# A nanobody against a DUF1330 protein

A cysteine sits on a strand of the DUF1330 domain-containing protein from Actinomycetes, in a site otherwise rich in leucines and charged residues. This protein is the target, and the binder is a 119-residue nanobody. Nothing here is measured: every structure and outcome is a computed prediction.

Target sequence: MNIDEREALVLCCLLWAAPGHADDLSDYEDRVLSLLGDHDGAVVHRAIADGEDGRPNEVQIYRFGSRDALESYLSDPRRTAMSEERDRVIARTQLFPIRLTSGGGAS

Starting nanobody: EVQLVESGGGLVQAGGSLRLSCAASGFLFSIQDVGWYRQAPGKQRVVVASISVFGSIYYPDSVKGRFTISRDNAKNTVYLQMNSLKPEDTAVYYCAKLLDYNGREVSHWGQGTQVTVSS

Numbering runs sequentially along each chain, without an antibody scheme. Each design modifies the baseline, the best nanobody so far.

## The binding loops across helices and strands

Problem: What does N102S, in CDR3, do to binding?

Solution: Nothing notable; predicted binding holds steady, and the baseline stays. Binder Asn102 hydrogen-bonds to the backbone of target Ala91, whereas the shorter serine only grazes Ala91 and Arg92. That bond appears dispensable.

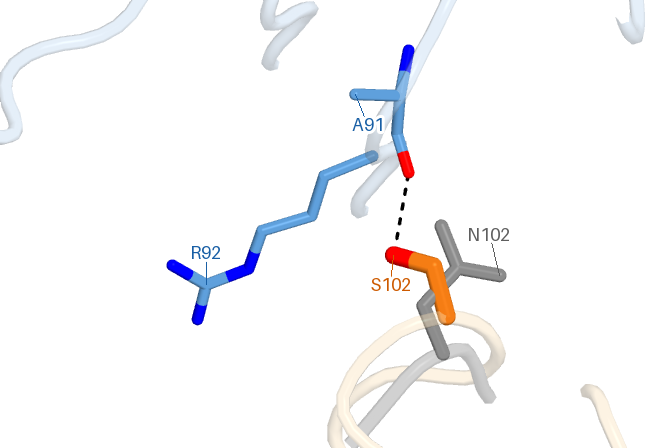
N102S beside target Ala91 and Arg92, with the old side chain gray, the new one orange and target residues blue. Dashes in these pictures mark polar contacts in a single prediction; the discussion ignores those that don't recur across predictions.

Problem: Is L28V and S30H in CDR1, with F54W in CDR2 and N102M, a gain or a loss?

Solution: Seemingly neither; the prediction is a wash, and nothing is kept. Binder Phe54 rests against target Arg86 and Thr93, while tryptophan also reaches Cys13, Leu74 and Leu95 and hydrogen-bonds to Thr93. Binder His30 hydrogen-bonds to target Arg67, where serine bonded to Glu71. However, Val28 gives up leucine's packing on target Leu9 and Arg67, and Met102 finds no lasting partner. Gains and losses may cancel.

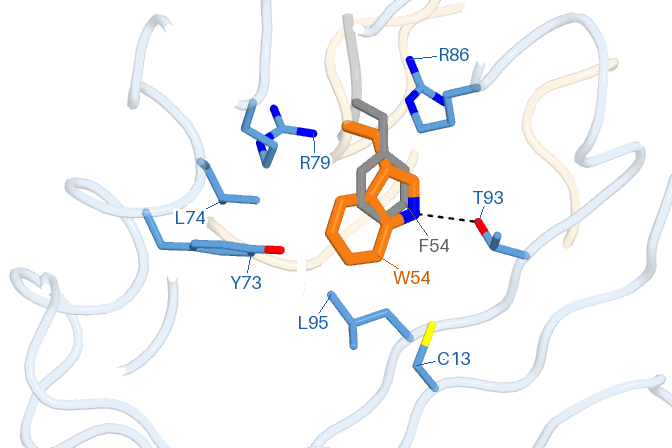
F54W among target Cys13, Leu74, Arg86, Thr93 and Leu95.

Problem: Suppose S30R, V53I, F54K and S56H are introduced. What happens to binding?

Solution: Predicted binding decreases sharply, and the baseline stands. The design cannot be placed reliably, so its contacts are unknown. Lysine puts a charge where the binder's phenyl ring lay, and the serines that bonded to target Glu71 and Asp87 are gone. Any of these could contribute.

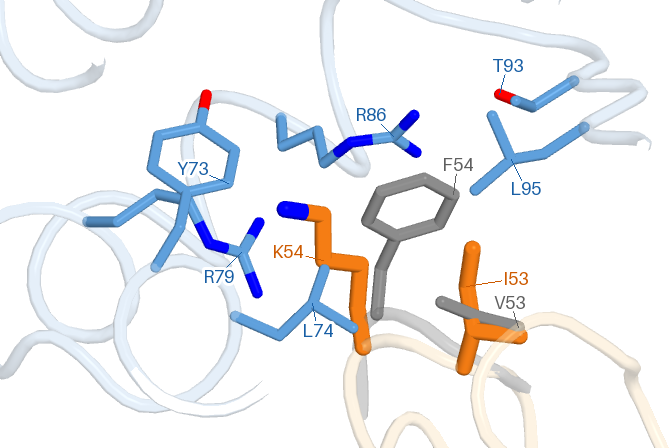
F54K and V53I laid onto the earlier design's pose, near target Leu74, Arg86 and Thr93.

Problem: What do I31W and D100Q do to binding?

Solution: They greatly weaken predicted binding and are dropped. No dependable pose emerges. In the baseline, binder Ile31 fits among target Leu11, Leu70, Leu95, Phe96 and Pro97, where tryptophan may be too bulky. Neutral glutamine also cannot reproduce the salt bridge from binder Asp100 to target Arg92.

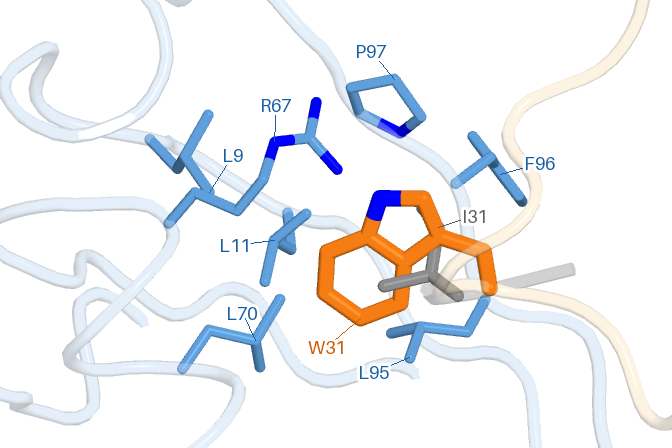
I31W near target Leu11, Leu70, Leu95, Phe96 and Pro97.

Problem: Is V53A, in CDR2, a gain or a loss for binding?

Solution: A predicted gain, and it becomes the baseline. Binder Val53 presses against target Leu74, which alanine only brushes, but neighbouring binder Phe54 now reaches target Leu95. Trimming one side chain probably lets the adjacent ring settle better.

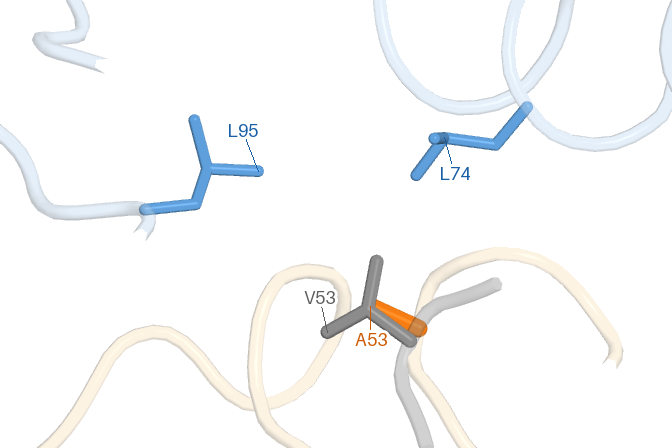
V53A beside target Leu74 and Leu95.

Problem: S30W, I31L, G55A and N102Y go in together. What happens to binding?

Solution: Modelled binding decreases, so none is retained. Binder Trp30 trades the hydrogen bond to target Glu71 for packing against Leu9, Arg67 and Leu70, while binder Leu28 loses Leu9. Leu31 keeps target Leu11, Leu95 and Pro97 but misses Leu70 and Phe96. Tyr102 meets target Asp87 instead of Ala91, and binder Ala55 makes no stable contact. A poorer CDR1 fit is one possible cause.

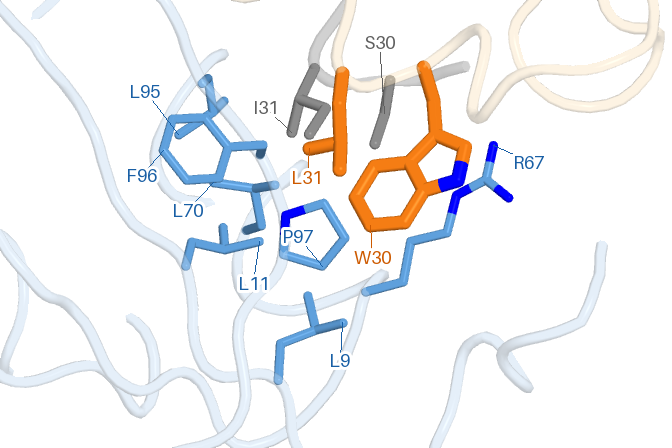
I31L and S30W near target Leu9, Leu11, Arg67, Leu70 and Leu95.

Problem: What do S56R and D100W do to binding?

Solution: They severely weaken computed binding, and the baseline holds. No trustworthy pose results. Binder Ser56 had hydrogen-bonded to target Asp87, and Asp100 had paired with target Arg92. These polar spots may suit short side chains, though the two replacements cannot be judged separately.

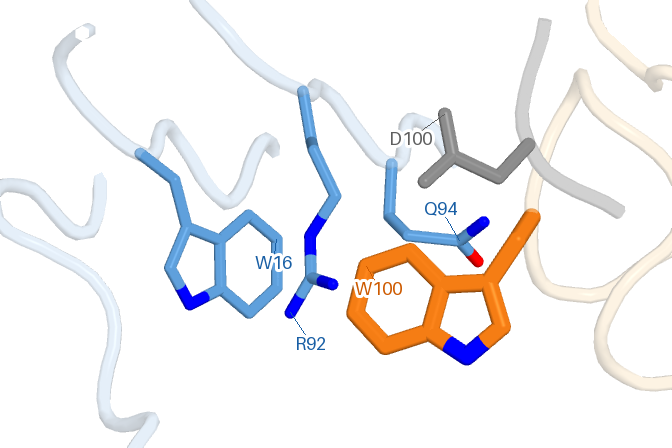
D100W near target Trp16, Arg92 and Gln94.

## CDR1 and the target's leucines

Problem: Is the design with S30L, Q32A, I57T and N102S a gain or a loss?

Solution: Seemingly a gain in the prediction, and all four enter the baseline. Binder Leu30 exchanges serine's hydrogen bond for packing along target Leu70, Glu71 and Leu74, although binder Leu28 loses target Leu9. Covering those helix leucines is a plausible benefit: binder positions 32 and 57 have no regular partner, and N102S alone was neutral. Still, S30L is not tested in isolation.

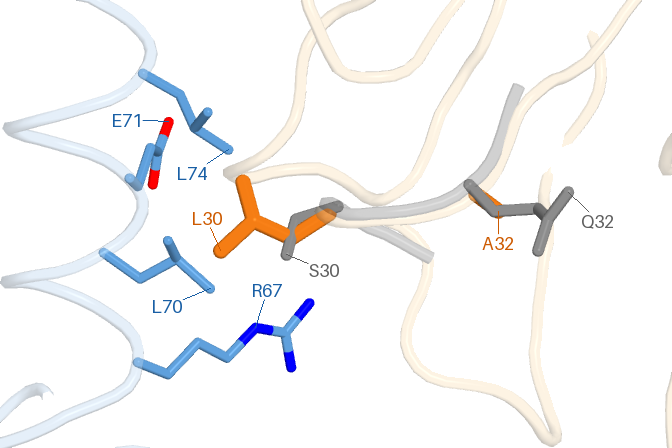
S30L and Q32A with target Arg67, Leu70, Glu71 and Leu74.

Problem: Suppose L30S, S52A, Y101F and R104L are introduced. What happens to binding?

Solution: Predicted binding falls steeply, and the design is discarded. Binder Ser30 only skims the helix that leucine covered, and Phe54 loses target Thr93, which binder Phe101 now grazes. Binder positions 52 and 104 lack firm contacts before and after. Lost packing may matter, but so may changes in loop shape.

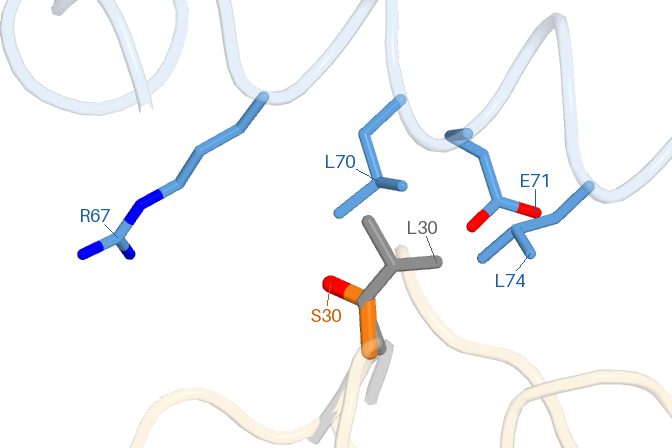
L30S opposite target Arg67, Leu70, Glu71 and Leu74.

Problem: What do L30S and A32M do to binding?

Solution: They weaken predicted binding greatly, leaving the baseline unchanged. Serine removes the leucine that lay on target Leu70, Glu71 and Leu74, and methionine adds bulk where binder Ala32 had no lasting contact. With no reliable pose, the cause remains open.

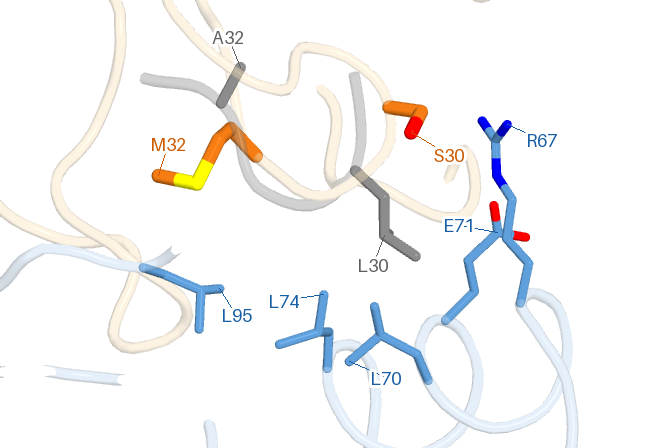
L30S and A32M near target Leu70, Glu71, Leu74 and Leu95.

Problem: Is I31V with S52N a gain or a loss?

Solution: A computed gain, and both are carried forward. Binder Val31 keeps target Leu95 but gives up isoleucine's contacts with Leu11, Phe96 and Pro97, while Asn52 just brushes target Arg86. The contacts do not explain the improvement, although a smaller branched residue might seat CDR1 more comfortably.

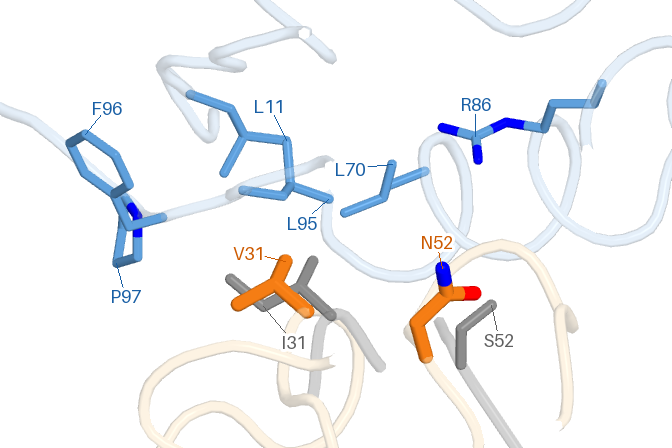
I31V and S52N with target Leu11, Arg86, Leu95, Phe96 and Pro97.

## The CDR2 pocket and its surroundings

Problem: F54V is introduced alone. What happens to binding?

Solution: Predicted binding decreases drastically, so phenylalanine stays. Binder Phe54 spans target Cys13, Thr93 and Leu95 on the strands and Leu74, Arg79 and Arg86 on the helices. Valine holds only Arg86, and its backbone hydrogen bond shifts there from Arg79. New bonds from binder Ser56 and Asn76 to target arginines do not compensate. Valine is hydrophobic too, but apparently too short to fill this pocket.

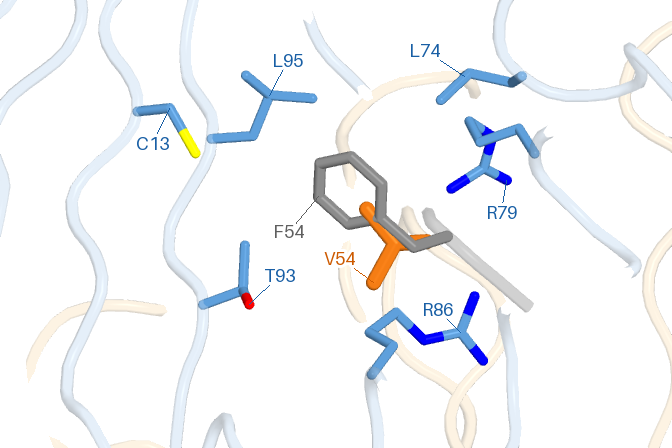
F54V among target Cys13, Leu74, Arg79, Arg86, Thr93 and Leu95.

Problem: What do R104G and S107D do to binding?

Solution: Nothing notable; modelled binding holds steady, and neither is adopted. These CDR3 positions make no persistent target contact before or after, which may be why the shift toward negative charge is tolerated.

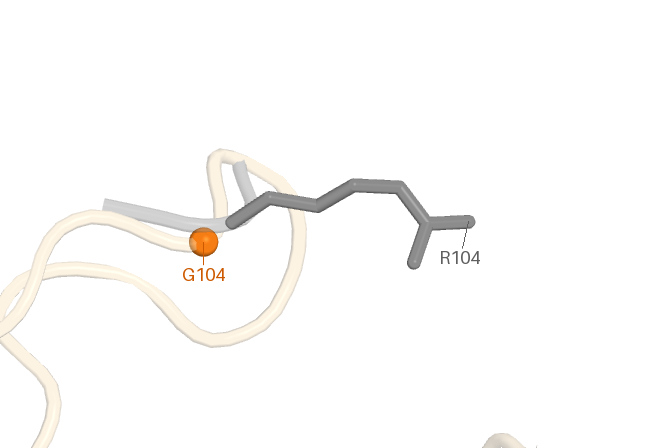
R104G, with no target residue close enough to draw.

Problem: Is L30Y with F54E a gain or a loss?

Solution: Seemingly a large loss in predicted binding, and the baseline remains. The design has no convincing placement. Glutamate would bring a charge into the largely hydrophobic pocket of binder Phe54, probably a costly burial despite nearby target arginines. Tyrosine might also fit the target helix less well than binder Leu30.

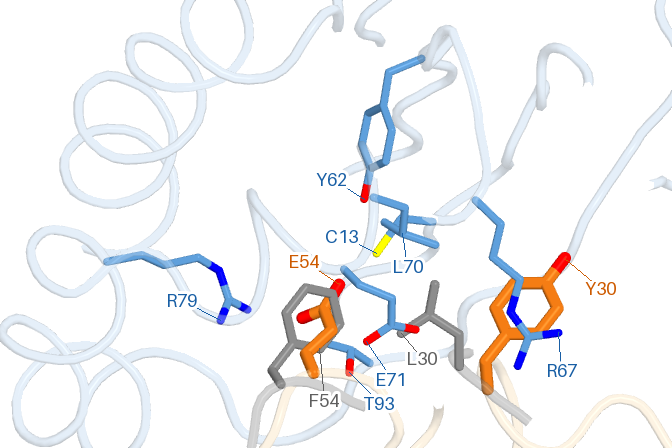
F54E and L30Y near target Cys13, Leu70, Glu71, Arg79 and Thr93.

Problem: Suppose L30S, V31I, A53V and S102N restore four starting residues. What happens to binding?

Solution: Computed binding drops sharply, and the reversions are rejected. Old contacts return: binder Ser30 bonds to target Glu71, Asn102 bonds to the target backbone at Ala91, and Ile31 and Val53 pack more widely. Yet binder Phe54 loses target Leu95 and its backbone bond to Arg79, and position 30 leaves the helix leucines. Extra contacts around the pocket may come at the expense of the ring inside it.

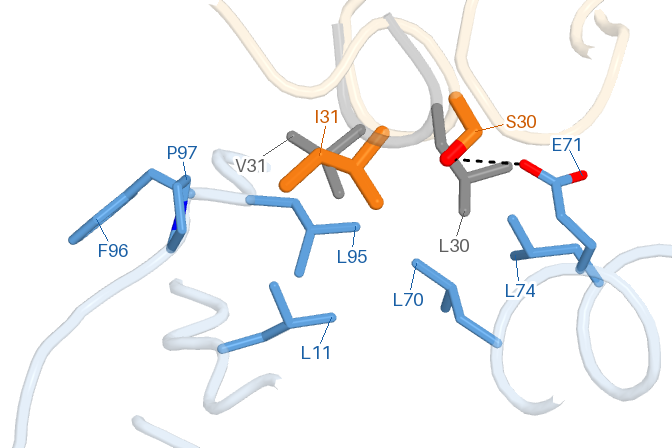
V31I and L30S with target Leu11, Leu70, Glu71, Leu74 and Leu95.

## CDR3, CDR1 and the pocket they border

Problem: What do Y101H and G103S do to binding?

Solution: They strengthen predicted binding and join the baseline. Neither position has a steady target partner before or after, but binder Ser102, between them, now packs against target Arg92. The effect may be indirect, through the shape of CDR3, since serine allows less backbone freedom than glycine.

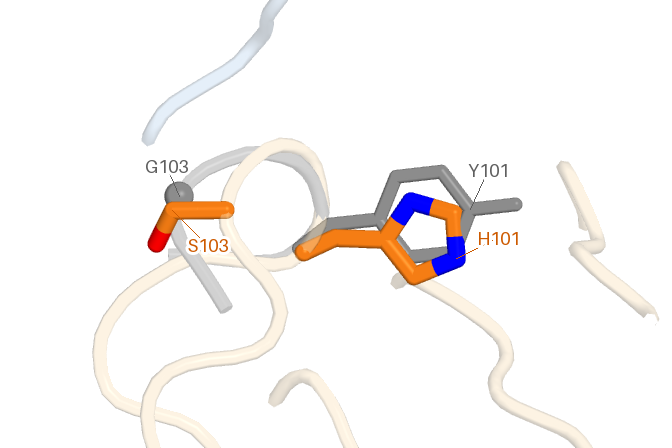
Y101H and G103S, with no target residue near enough to draw.

Problem: Is L28K with F54M a gain or a loss?

Solution: A heavy predicted loss, so neither is kept. Binder Met54 retains target Leu74 and the backbone bond to Arg79 but loses Cys13, Arg86, Thr93 and Leu95. Lys28 moves from target Leu9 and Arg67 to Met1, Ile3 and Pro97. A flexible chain probably fills the pocket less well than a ring, though lysine may share the blame.

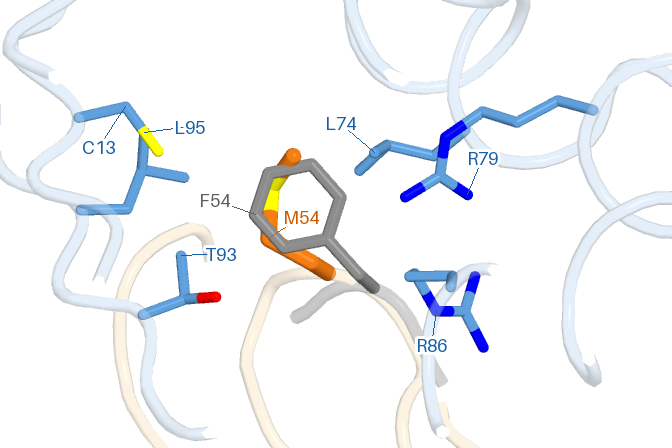
F54M among target Cys13, Leu74, Arg79, Arg86, Thr93 and Leu95.

Problem: V31L and D33E go in together. What happens to binding?

Solution: Modelled binding decreases greatly, and the baseline stands. Binder Leu31 adds target Phe96 to valine's Leu11 and Leu95, while Glu33 loses aspartate's faint touch on target Thr93. Other contacts shift both ways: binder Phe54 gains target Arg79 but loses Cys13, and binder Asp100 packs against target Arg92 as Ser102 leaves it. The longer side chains may nudge the loops out of position.

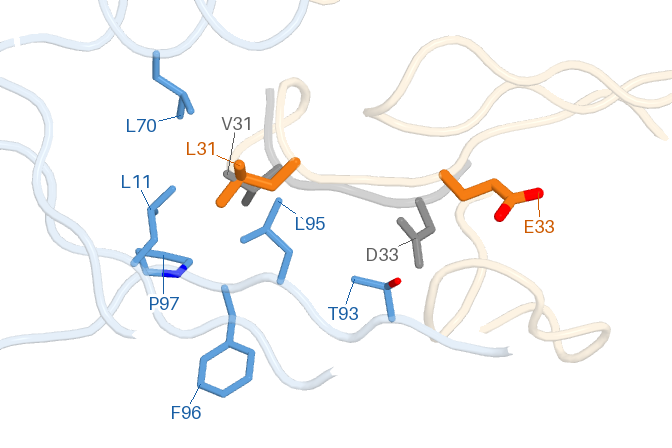
V31L and D33E near target Leu11, Thr93, Leu95 and Phe96.

Problem: What do L30S and S103T do to binding?

Solution: Nothing notable; predicted binding holds, as does the baseline. Binder Ser30 gives up target Arg67, Leu70 and Leu74 but hydrogen-bonds to Glu71. Thr103 has no regular partner, while binder Phe54 gains packing on target Arg79 and Asp100 bonds to target Gln94. Serine is tolerated here, so the earlier losses involving L30S probably also depend on the accompanying replacements or the baseline.

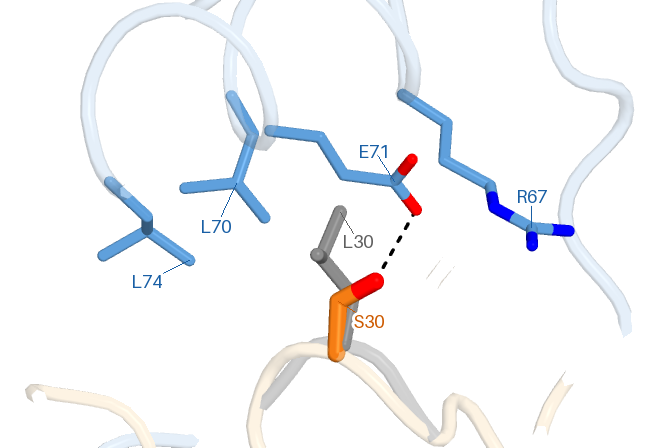
L30S beside target Arg67, Leu70, Glu71 and Leu74.

## The whole interface

The best design is the baseline established by Y101H and G103S. It carries S30L, I31V, Q32A, S52N, V53A, I57T, Y101H, N102S and G103S. It is predicted to bind far better than the start, with a confidently modelled interface.

Final nanobody: EVQLVESGGGLVQAGGSLRLSCAASGFLFLVADVGWYRQAPGKQRVVVASINAFGSTYYPDSVKGRFTISRDNAKNTVYLQMNSLKPEDTAVYYCAKLLDHSSREVSHWGQGTQVTVSS

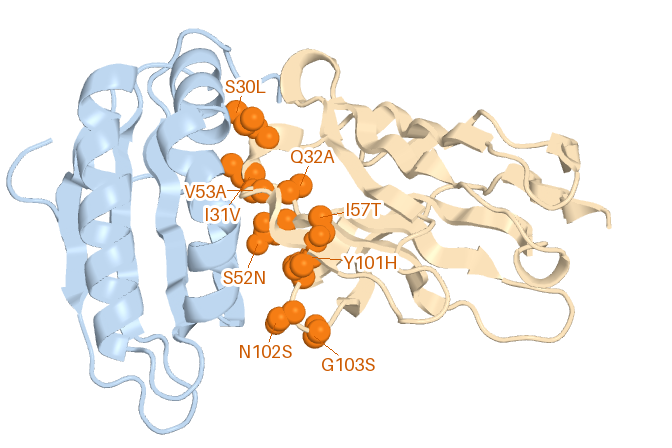
The final complex, with the target pale blue, the binder pale orange and side chains that differ from the start as orange spheres.

Above all, the predictions favor an aromatic ring at binder position 54, among target Cys13, Leu74, Arg86, Thr93 and Leu95. Phenylalanine serves, and tryptophan is tolerated in one combination. Valine alone is very costly, and designs containing methionine, lysine or glutamate there also fare badly. Next door, at binder position 53, alanine is favored over valine.

In CDR1, the predictions favor moderately sized hydrophobic residues: Leu28 against target Leu9 and Arg67, Val31 against target Leu11 and Leu95, and Leu30 along the target helix, where serine can sometimes substitute. Every design that enlarges position 31 does worse, though always alongside other replacements.

At the polar edge, the favored design keeps binder Ser56 bonded to target Asp87, framework Asn73 against target Glu71, and binder Asp100 and Ser102 at target Arg92. The predictions argue against shrinking or charging the pocket residue, crowding it, or replacing the short polar pair at binder positions 56 and 100 with bulky side chains.